Target, the Enterococcus arsenical resistance operon repressor ArsD: MIISYYVFDQIDDEELFIFKSLHEDFATKEFYNRTNVKKLETNLFILSNSIKPFIENSEIFELLRREDIKSLPIIEIDKQIVKIGNYLSLEELSELTGIGMSVQRKD

Starting antibody Fv: VH: QITLKESGPTLVKPTQTLTLTCTFSGFSLSTDGVAVSWIRQPPGKALEWLASILYNGIIFYNPSLKSRLTVTKDTSKNQVVLTMTNMDPVDTATYYCARSEGPYLVYWGQGTLVTVSS VL: DIQMTQSPSSLSTSVGDRVTITCRASQDINKYLAWYQQKPGKAPKLLIYDATNLQSGVASRFSGSGSGTDFTFTISSLQPEDVATYFCQQGSPIAATFGQGTKLEIK

Co-folded model of the target and the binder:
């Protein structure tokens, strides 16, 4: 399973923070991939950093041309767009991965 | 020297909420790659992993128990807190906290026996 | 879910004997297996990690072997202080699974 986030920038959003934490935690993804039937890959593409991933995906590029930045965030699972204009919720991400998760951002 | 110690009630009535505190020394939970885990062991039975809280604030839960579990940390106090709702006599076990290194539980607390009984 | 099946459930043998305990995973877990020793009323102690690596401060009579689904734990020459229950664990921060244990006694 490949989960790809196409976002405008790295804003302070709880749902984005949850995905970023999973994406940046190589140890957790490595253990997930060893111990589960499905492999998990994650991608985080940030338009303010690089337009290249957005141009190279024709479906994403056409949506940006038509809807502009209002279409972001765009989320793909296994190359299928599943969300436009919204992030996955904690519940959705947990259900998709089978990982029971929460996040504590502040002590 | 790394140490962990569990504290909290040893007797809980059915339907009540259990709250356990893990207090540790010799390391900080802010250190990259560090996690603190909660594990339980019913008398004479296998160990069961409950949850892990990572240095970056992600918490992973045993999926079969997630709806009943909450884990939080206080890095400045070197504490991790487990809350488990709707306790039942089958939840009678020794509860451990442990520091993980990678996927393995290297440093363990002494454990605390929690009995769930009328 | 990955299931860990340990064999035997209990074992009674003599000081100086070679002890062998096996653990089988229901799926390929590569090398990501640990062995723990637990004495009555005490917390488990990590002995072997990544199937074959001796944890620091652990006696050299303990060893582990195997990969994939079949793993073996060996005590080369049983000592009186080795009376304990031994557990295998699939190493995972998100789906850790333990074997049911092998109770080791001296005749």
């Amino acid at each position: 399973m490949i989960i790809s986030y196409y976002v405008f920038d790295q804003i302070d959003d709880e749902e984005l923070f949850i995905f970023k934490s999973l994406h940046e935690d190589f140890a957790t993804k490595e253990f997930y991939n060893r111990t589960n039937v499905k492999k998990l890959e994650t991608n985080l593409f940030i338009l303010s950093n690089s337009i290249k991933p957005f141009i190279e995906n024709s479906e994403i590029f056409e949506l940006l041309r038509r809807e502009d930045i209002k279409s972001l965030p765009i989320i793909e699972i296994d190359k299928q767009i599943v969300k436009i204009g919204n992030y996955l919720s904690l519940e959705e991400l947990s259900e998709l991965t089978g990982i029971g998760m929460s996040v504590q951002r502040k002590d | 020297q790394i140490t962990l110690k569990e504290s909290g009630p040893t007797l809980v009535k059915p339907t009540q909420t259990l709250t356990l505190t893990c207090t540790f020394s010799g390391f900080s939970l802010s250190t990259d790659g560090v996690a603190v885990s909660w594990i339980r062991q019913p008398p004479g039975k296998a160990l069961e992993w409950l949850a892990s809280i990572l240095y970056n604030g992600i918490i992973f839960y045993n999926p079969s128990l997630k709806s009943r579990l909450t884990v939080t940390k206080d890095t400045s106090k070197n504490q991790v807190v487990l809350t488990m709702t709707n306790m039942d006599p089958v939840d009678t076990a020794t509860y451990y906290c442990a520091r993980s290194e990678g996927p393995y539980l290297v440093y363990w607390g002494q454990g605390t026996l929690v009995t769930v009984s009328s | 879910d990955i299931q860990m099946t340990q064999s035997p459930s209990s074992l009674s043998t003599s000081v100086g004997d070679r002890v062998t305990i096996t653990c089988r995973a229901s799926q390929d877990i590569n090398k990501y297996l640990a062995w723990y020793q637990q004495k009555p009323g005490k917390a488990p102690k990590l002995l072997i990690y990544d199937a074959t690596n001796l944890q620091s401060g652990v006696a050299s009579r303990f060893s582990g072997s195997g990969s994939g689904t079949d793993f073996t734990f060996t005590i080369s020459s049983l000592q009186p202080e080795d009376v304990a229950t031994y557990f295998c664990q699939q190493g995972s921060p998100i789906a850790a699974t333990f074997g049911q244990g092998t109770k080791l006694e001296i005749k």

Antibody residues carry HC (heavy chain) or LC (light chain) and are numbered sequentially along each chain; unprefixed residues belong to ArsD. All structures and changes in binding described here came from computation, not experiment.

The starting site had two parts. HC Gly57, HC Ile59 and HC Tyr61 in CDR-H2 made backbone hydrogen bonds along the target strand around Gly100 to Gln104. Beside it, a helical surface bearing Thr28, Phe31 and Arg34 met side chains from both antibody chains.

## Design 1

LC Gly91→Asn/Ile94→Phe was predicted to be tolerated, with no real gain, so the starting design remained the current lead. In CDR-L3, LC Asn91 lost the glycine's backbone hydrogen bond to Arg34, while LC Phe94 traded packing against Thr28 and Ile99 for the aromatic pair Phe31 and Tyr32. HC Asn56 also gained a hydrogen bond to Asp25. Gains and losses may have cancelled.

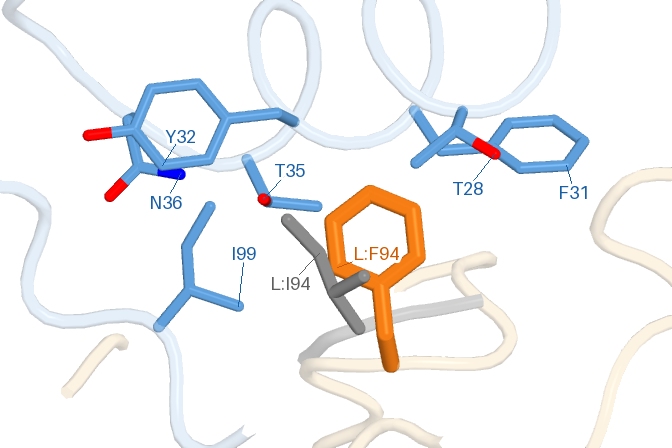
LC Ile94→Phe near Thr28, Phe31, Tyr32 and Ile99, with the old side chain gray, the new one orange and target residues blue. Here and below, any dashes link polar atoms that lie close in one sampled model; some don't hold up in repeat predictions, and the text doesn't count them.

## Design 2

HC Asp32→Glu/LC Ala96→Gly was expected to enhance affinity and became the current lead. Neither original residue had a steady target contact, and the longer glutamate in CDR-H1 came near Asp25, normally an unfavorable pairing of charges. However, HC Leu54 gained packing against Thr28 and Phe31, and HC Tyr55 a hydrogen bond to Asp25. Better seating of CDR-H2 may explain the gain, though neither mutation can be credited alone.

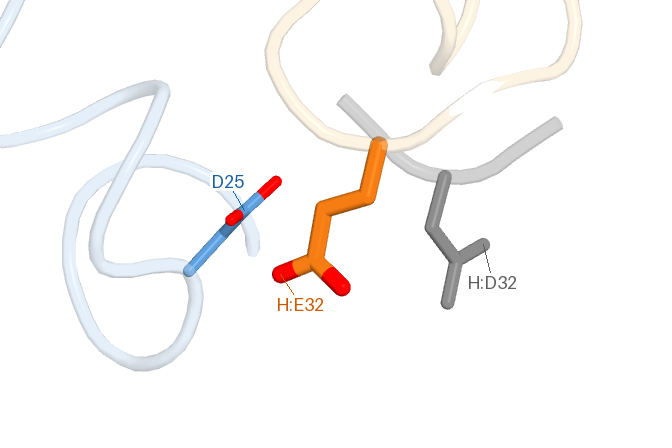
HC Asp32→Glu beside Asp25.

## Design 3

HC Tyr55→Phe/LC Ile94→Asn was expected to reduce affinity. Without its hydroxyl, HC residue 55 lost the Asp25 hydrogen bond, and its Ala27 packing went too. LC Ile94 had rested against Phe31, Thr35 and Ile99, whereas the polar asparagine only grazed Thr28. Either mutation could have been responsible.

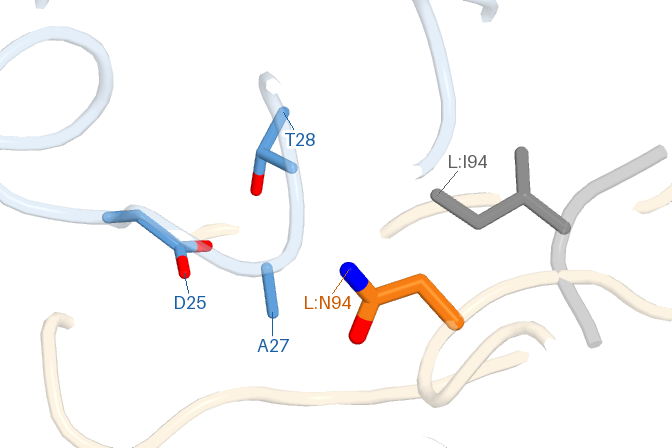
LC Ile94→Asn with Asp25, Ala27 and Thr28, the old binder overlaid on the new pose.

## Design 4

HC Ile58→Arg was predicted to be severely damaging. This CDR-H2 isoleucine had nestled among Ile18, Ser21 and Val103, and with arginine no reliable binding arrangement emerged. A long, charged side chain probably fitted that largely nonpolar patch poorly.

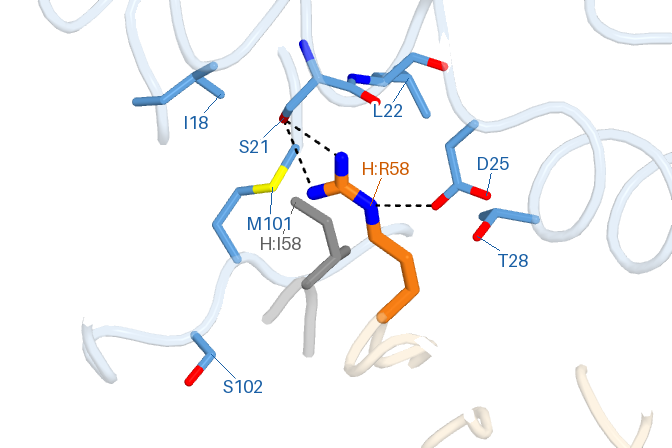
HC Ile58→Arg among Ile18, Ser21, Leu22 and neighboring target residues.

## Design 5

For HC Ile59→Glu/LC Tyr32→Gln, the expectation was sharply reduced affinity. HC Ile59 had paired with the Ser102 backbone and packed against Ser102 and Val103, while LC Tyr32 in CDR-L1 had lain against Arg34. The mutant could not be placed with confidence, and with both parts of the site altered, the cause was ambiguous.

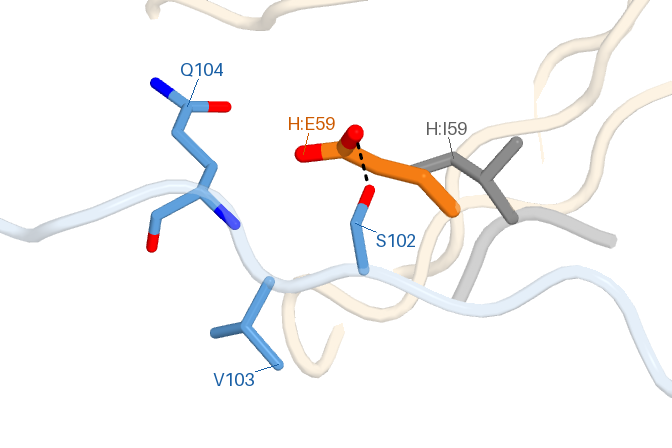
HC Ile59→Glu alongside Ser102, Val103 and Gln104.

## Design 6

HC Leu54→Thr/LC Gln90→Tyr was predicted to be highly damaging. The smaller, more polar threonine lost the leucine's packing against Thr28 and Phe31, and the tyrosine lost a glancing contact with Thr35. The antibody shifted, and HC Tyr55 and HC Asn56 both released Asp25. Lost hydrophobic support in CDR-H2 was a plausible contributor.

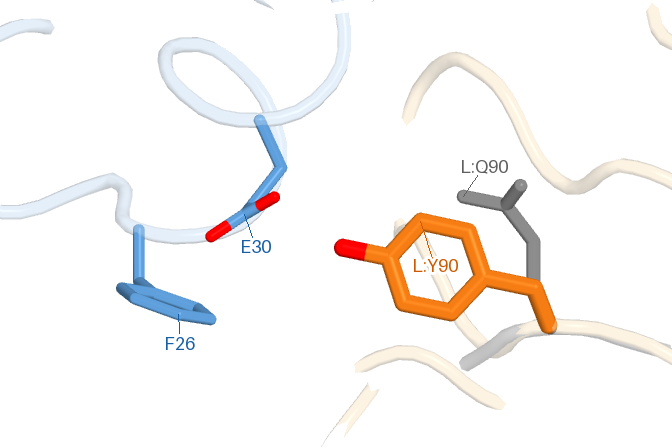
LC Gln90→Tyr with Phe26 and Glu30, the old binder overlaid on the new pose.

## Design 7

HC Gly57→His/Ile58→Ser was expected to reduce affinity greatly. The glycine had bonded to the Gln104 backbone and the isoleucine had contacted Ile18, Ser21 and Val103, but the mutant gave no trustworthy complex. Histidine may have hindered backbone pairing, and serine may have been too small and polar for the patch.

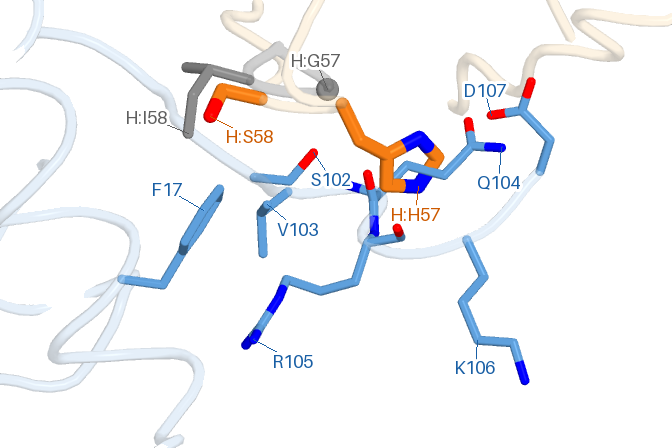
HC Gly57→His/Ile58→Ser near Phe17 and Ser102 through Asp107, the variant overlaid on the earlier pose.

## Design 8

With HC Tyr55→His/Tyr61→Val, predicted affinity fell steeply. Histidine kept neither the Asp25 hydrogen bond nor the Ala27 packing. Valine preserved the backbone bond to Gly100 but lost the tyrosine's packing against Gly100 and Met101 and its hydrogen bond to Ser102, and the antibody moved. Both replacements probably lacked the necessary reach.

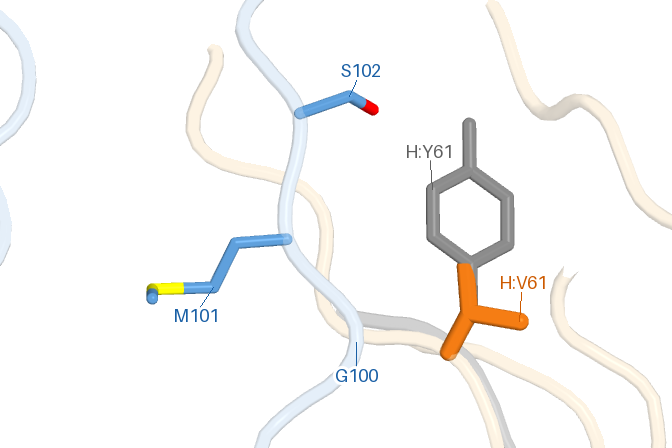
HC Tyr61→Val beside Gly100, Met101 and Ser102.

## Design 9

LC Ile94→Thr was predicted to be strongly advantageous and joined the current lead. The isoleucine's contacts with Phe31, Thr35 and Ile99 disappeared, and threonine made no steady replacements. Elsewhere, HC Tyr61 regained packing against Ser102 and LC Ser92 left Thr35. These contacts did not explain so large a gain, although a smaller beta-branched residue may have let the loop settle better.

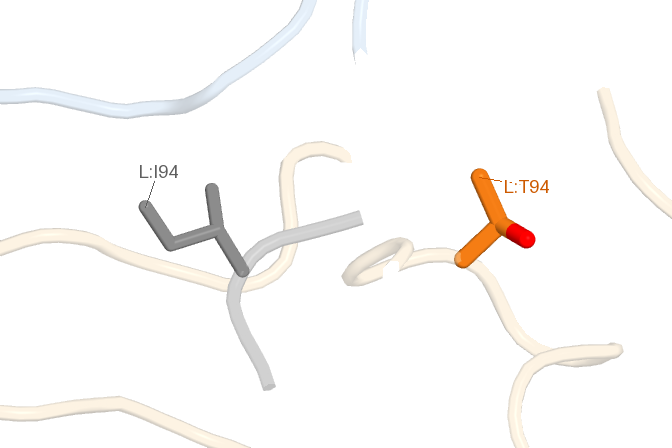
LC Ile94→Thr, the old binder overlaid on the new pose, with no target residue near enough to draw.

## Design 10

LC Asp50→Trp/Gly91→Asn was expected to reduce affinity substantially. Tryptophan removed the CDR-L2 salt bridge to Arg34 and found no steady partner, while LC residue 91 exchanged faint contacts with Arg34 and Thr35 for one with Phe31. The antibody shifted and lost some CDR-H2 packing. Leaving Arg34 without its countercharge was a likely contributor.

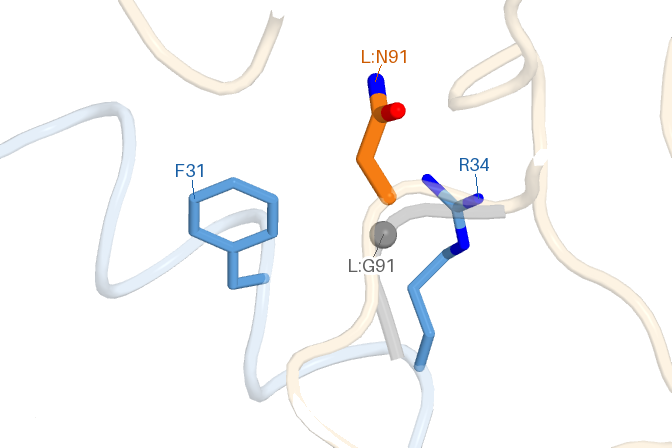
LC Gly91→Asn with Phe31 and Arg34, the old binder overlaid on the new pose.

## Design 11

HC Ile59→Glu, this time alone, was predicted to be very damaging. As in design 5, the complex could not be modelled reliably, so no light-chain mutation was needed for that effect. Isoleucine favors strand conformations and had covered Ser102 and Val103; a flexible, charged glutamate probably served neither role.

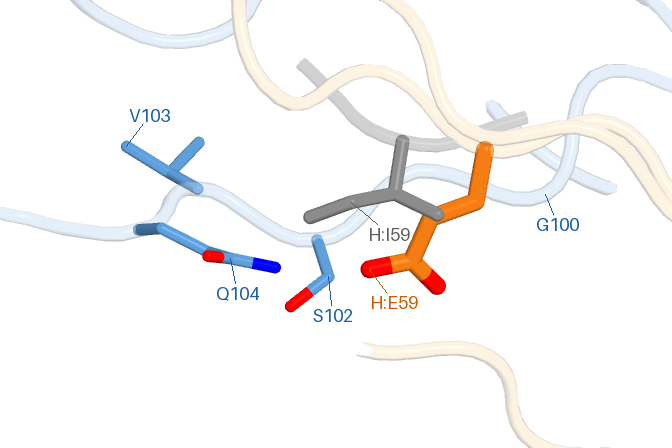
HC Ile59→Glu near Gly100, Ser102, Val103 and Gln104.

## Design 12

HC Asn56→Arg brought a large expected reduction in affinity. The asparagine's hydrogen bond to Thr28 gave way to packing against Phe17 and a salt bridge with Glu24. However, the antibody moved, separating HC Ser52 from Phe31 and HC Leu54 from Thr28. The new contacts apparently could not repay that displacement.

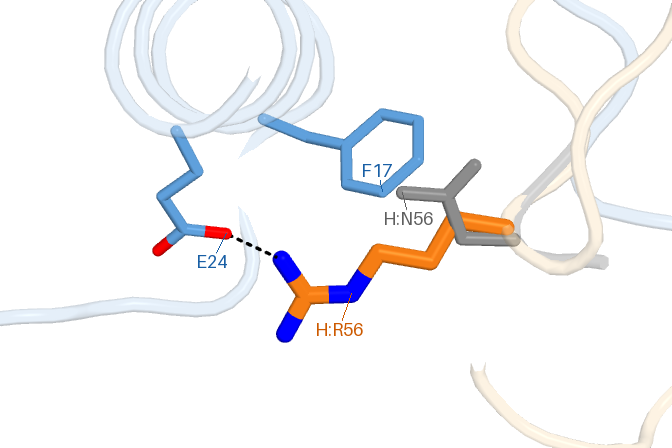
HC Asn56→Arg with Phe17 and Glu24, the old binder overlaid on the new pose.

## Design 13

HC Thr31→Glu/Leu105→Lys was predicted to be advantageous and was carried forward. Neither position, in CDR-H1 and CDR-H3 respectively, steadily touched ArsD before or after. New packing joined HC Trp49 to Ile99, HC Ile58 to Thr28 and LC Gln27 to Val37, while HC Pro103 left Arg34. The benefit was presumably indirect and could not be assigned to either mutation.

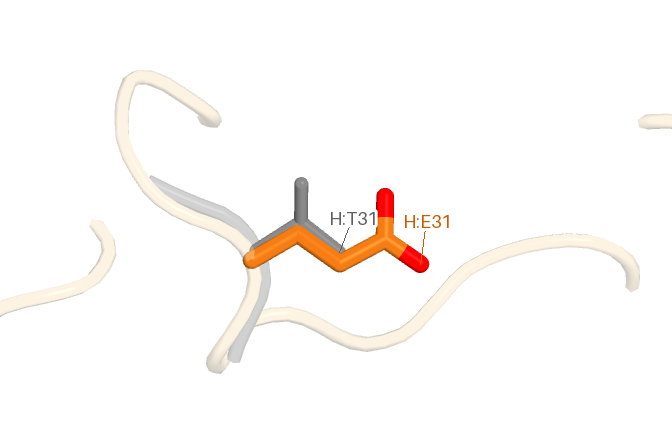
HC Thr31→Glu, with no target residue close enough to show.

## Design 14

HC Ile59→Ser/LC Gln90→Thr was expected to leave affinity far below that of the current lead. Serine kept the Ser102 backbone bond but lost the packing against Ser102 and Val103. The shorter threonine lost the glutamine's hydrogen bond to the Arg34 backbone, and the pose changed. Backbone pairing alone may be insufficient at HC position 59, though the second mutation clouded that reading.

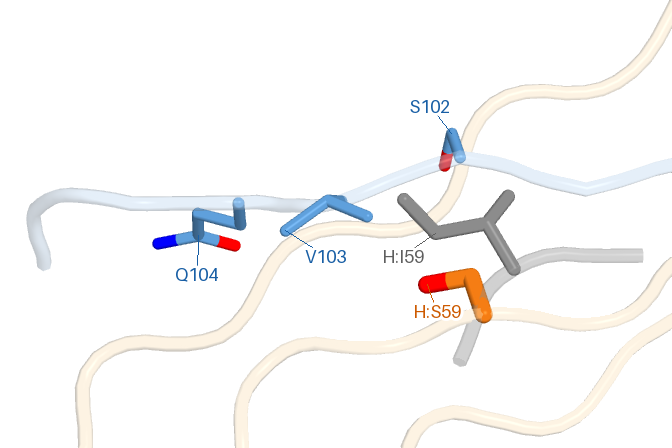
HC Ile59→Ser alongside Ser102, Val103 and Gln104.

## Design 15

LC Asp28→Ile was predicted to be severely damaging. Neither side chain at this CDR-L1 position made a steady target contact, yet the antibody shifted. HC Ser52 and HC Leu54 left Phe31, while HC Asn56 reached Phe17 and Ser21. Direct contacts offered no explanation for why replacing this charge with a hydrophobe mattered.

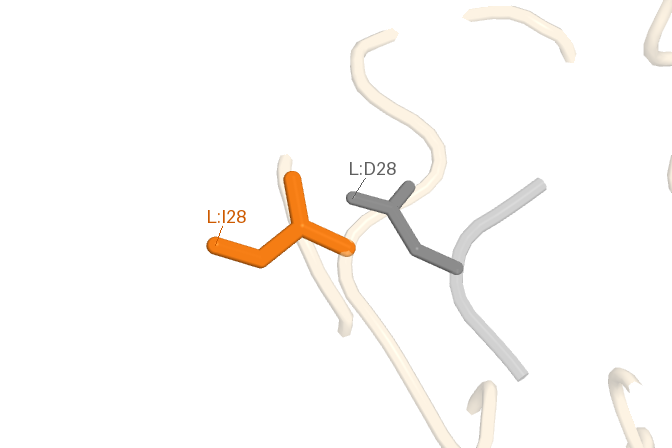
LC Asp28→Ile, the old binder overlaid on the new pose, with no target residue within drawing range.

## Design 16

HC Phe60→Leu/LC Gly91→Glu was expected to reduce affinity markedly. Leucine retained Phe31, Ile99 and Met101 but lost Thr28, while glutamate replaced the glycine's backbone hydrogen bond to Arg34 with a salt bridge. HC Trp49 also lost Phe31, HC Asn56 lost Asp25 and HC Ile58 lost Thr28. The aromatic ring may have supported this cluster, or the glutamate may have disturbed it.

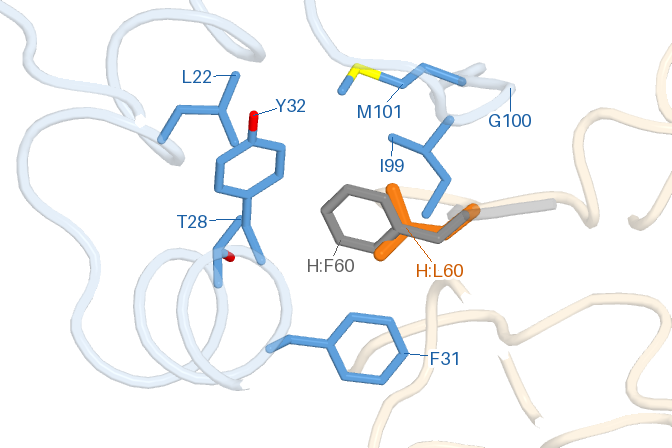
HC Phe60→Leu among Thr28, Phe31, Ile99 and Met101.

## The best design and its lessons

Design 13 was the best overall, with predicted affinity far above the start. It carried HC Thr31→Glu/Asp32→Glu/Leu105→Lys and LC Ile94→Thr/Ala96→Gly.

Final sequence: VH: QITLKESGPTLVKPTQTLTLTCTFSGFSLSEEGVAVSWIRQPPGKALEWLASILYNGIIFYNPSLKSRLTVTKDTSKNQVVLTMTNMDPVDTATYYCARSEGPYKVYWGQGTLVTVSS VL: DIQMTQSPSSLSTSVGDRVTITCRASQDINKYLAWYQQKPGKAPKLLIYDATNLQSGVASRFSGSGSGTDFTFTISSLQPEDVATYFCQQGSPTAGTFGQGTKLEIK

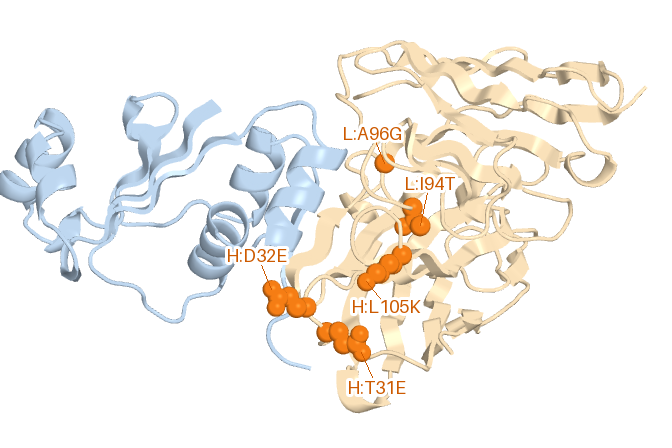
The final complex, with ArsD pale blue, the antibody pale orange and side chains differing from the start as orange spheres.

The predictions favored a CDR-H2 that paired with the target strand through HC Gly57, a beta-branched hydrophobe at HC 59 and tyrosine at HC 61. They favored nonpolar HC Leu54, HC Ile58 and HC Phe60 against the surface spanning Ile18, Thr28, Phe31 and Ile99, with HC Tyr55 and HC Asn56 hydrogen bonding to Asp25. Arg34 was best served by acidic LC Asp50, aromatic LC Tyr32 and hydrogen bonds from LC Gln90 and LC Gly91. Many of these preferences rested on paired mutations.

Predicted gains came from positions that ended up outside the direct contacts, most clearly threonine at LC 94. The predictions argued against arginine at HC 56 or HC 58, glutamate at HC 59, isoleucine at LC 28, and any salt bridge gained at the cost of CDR-H2 packing.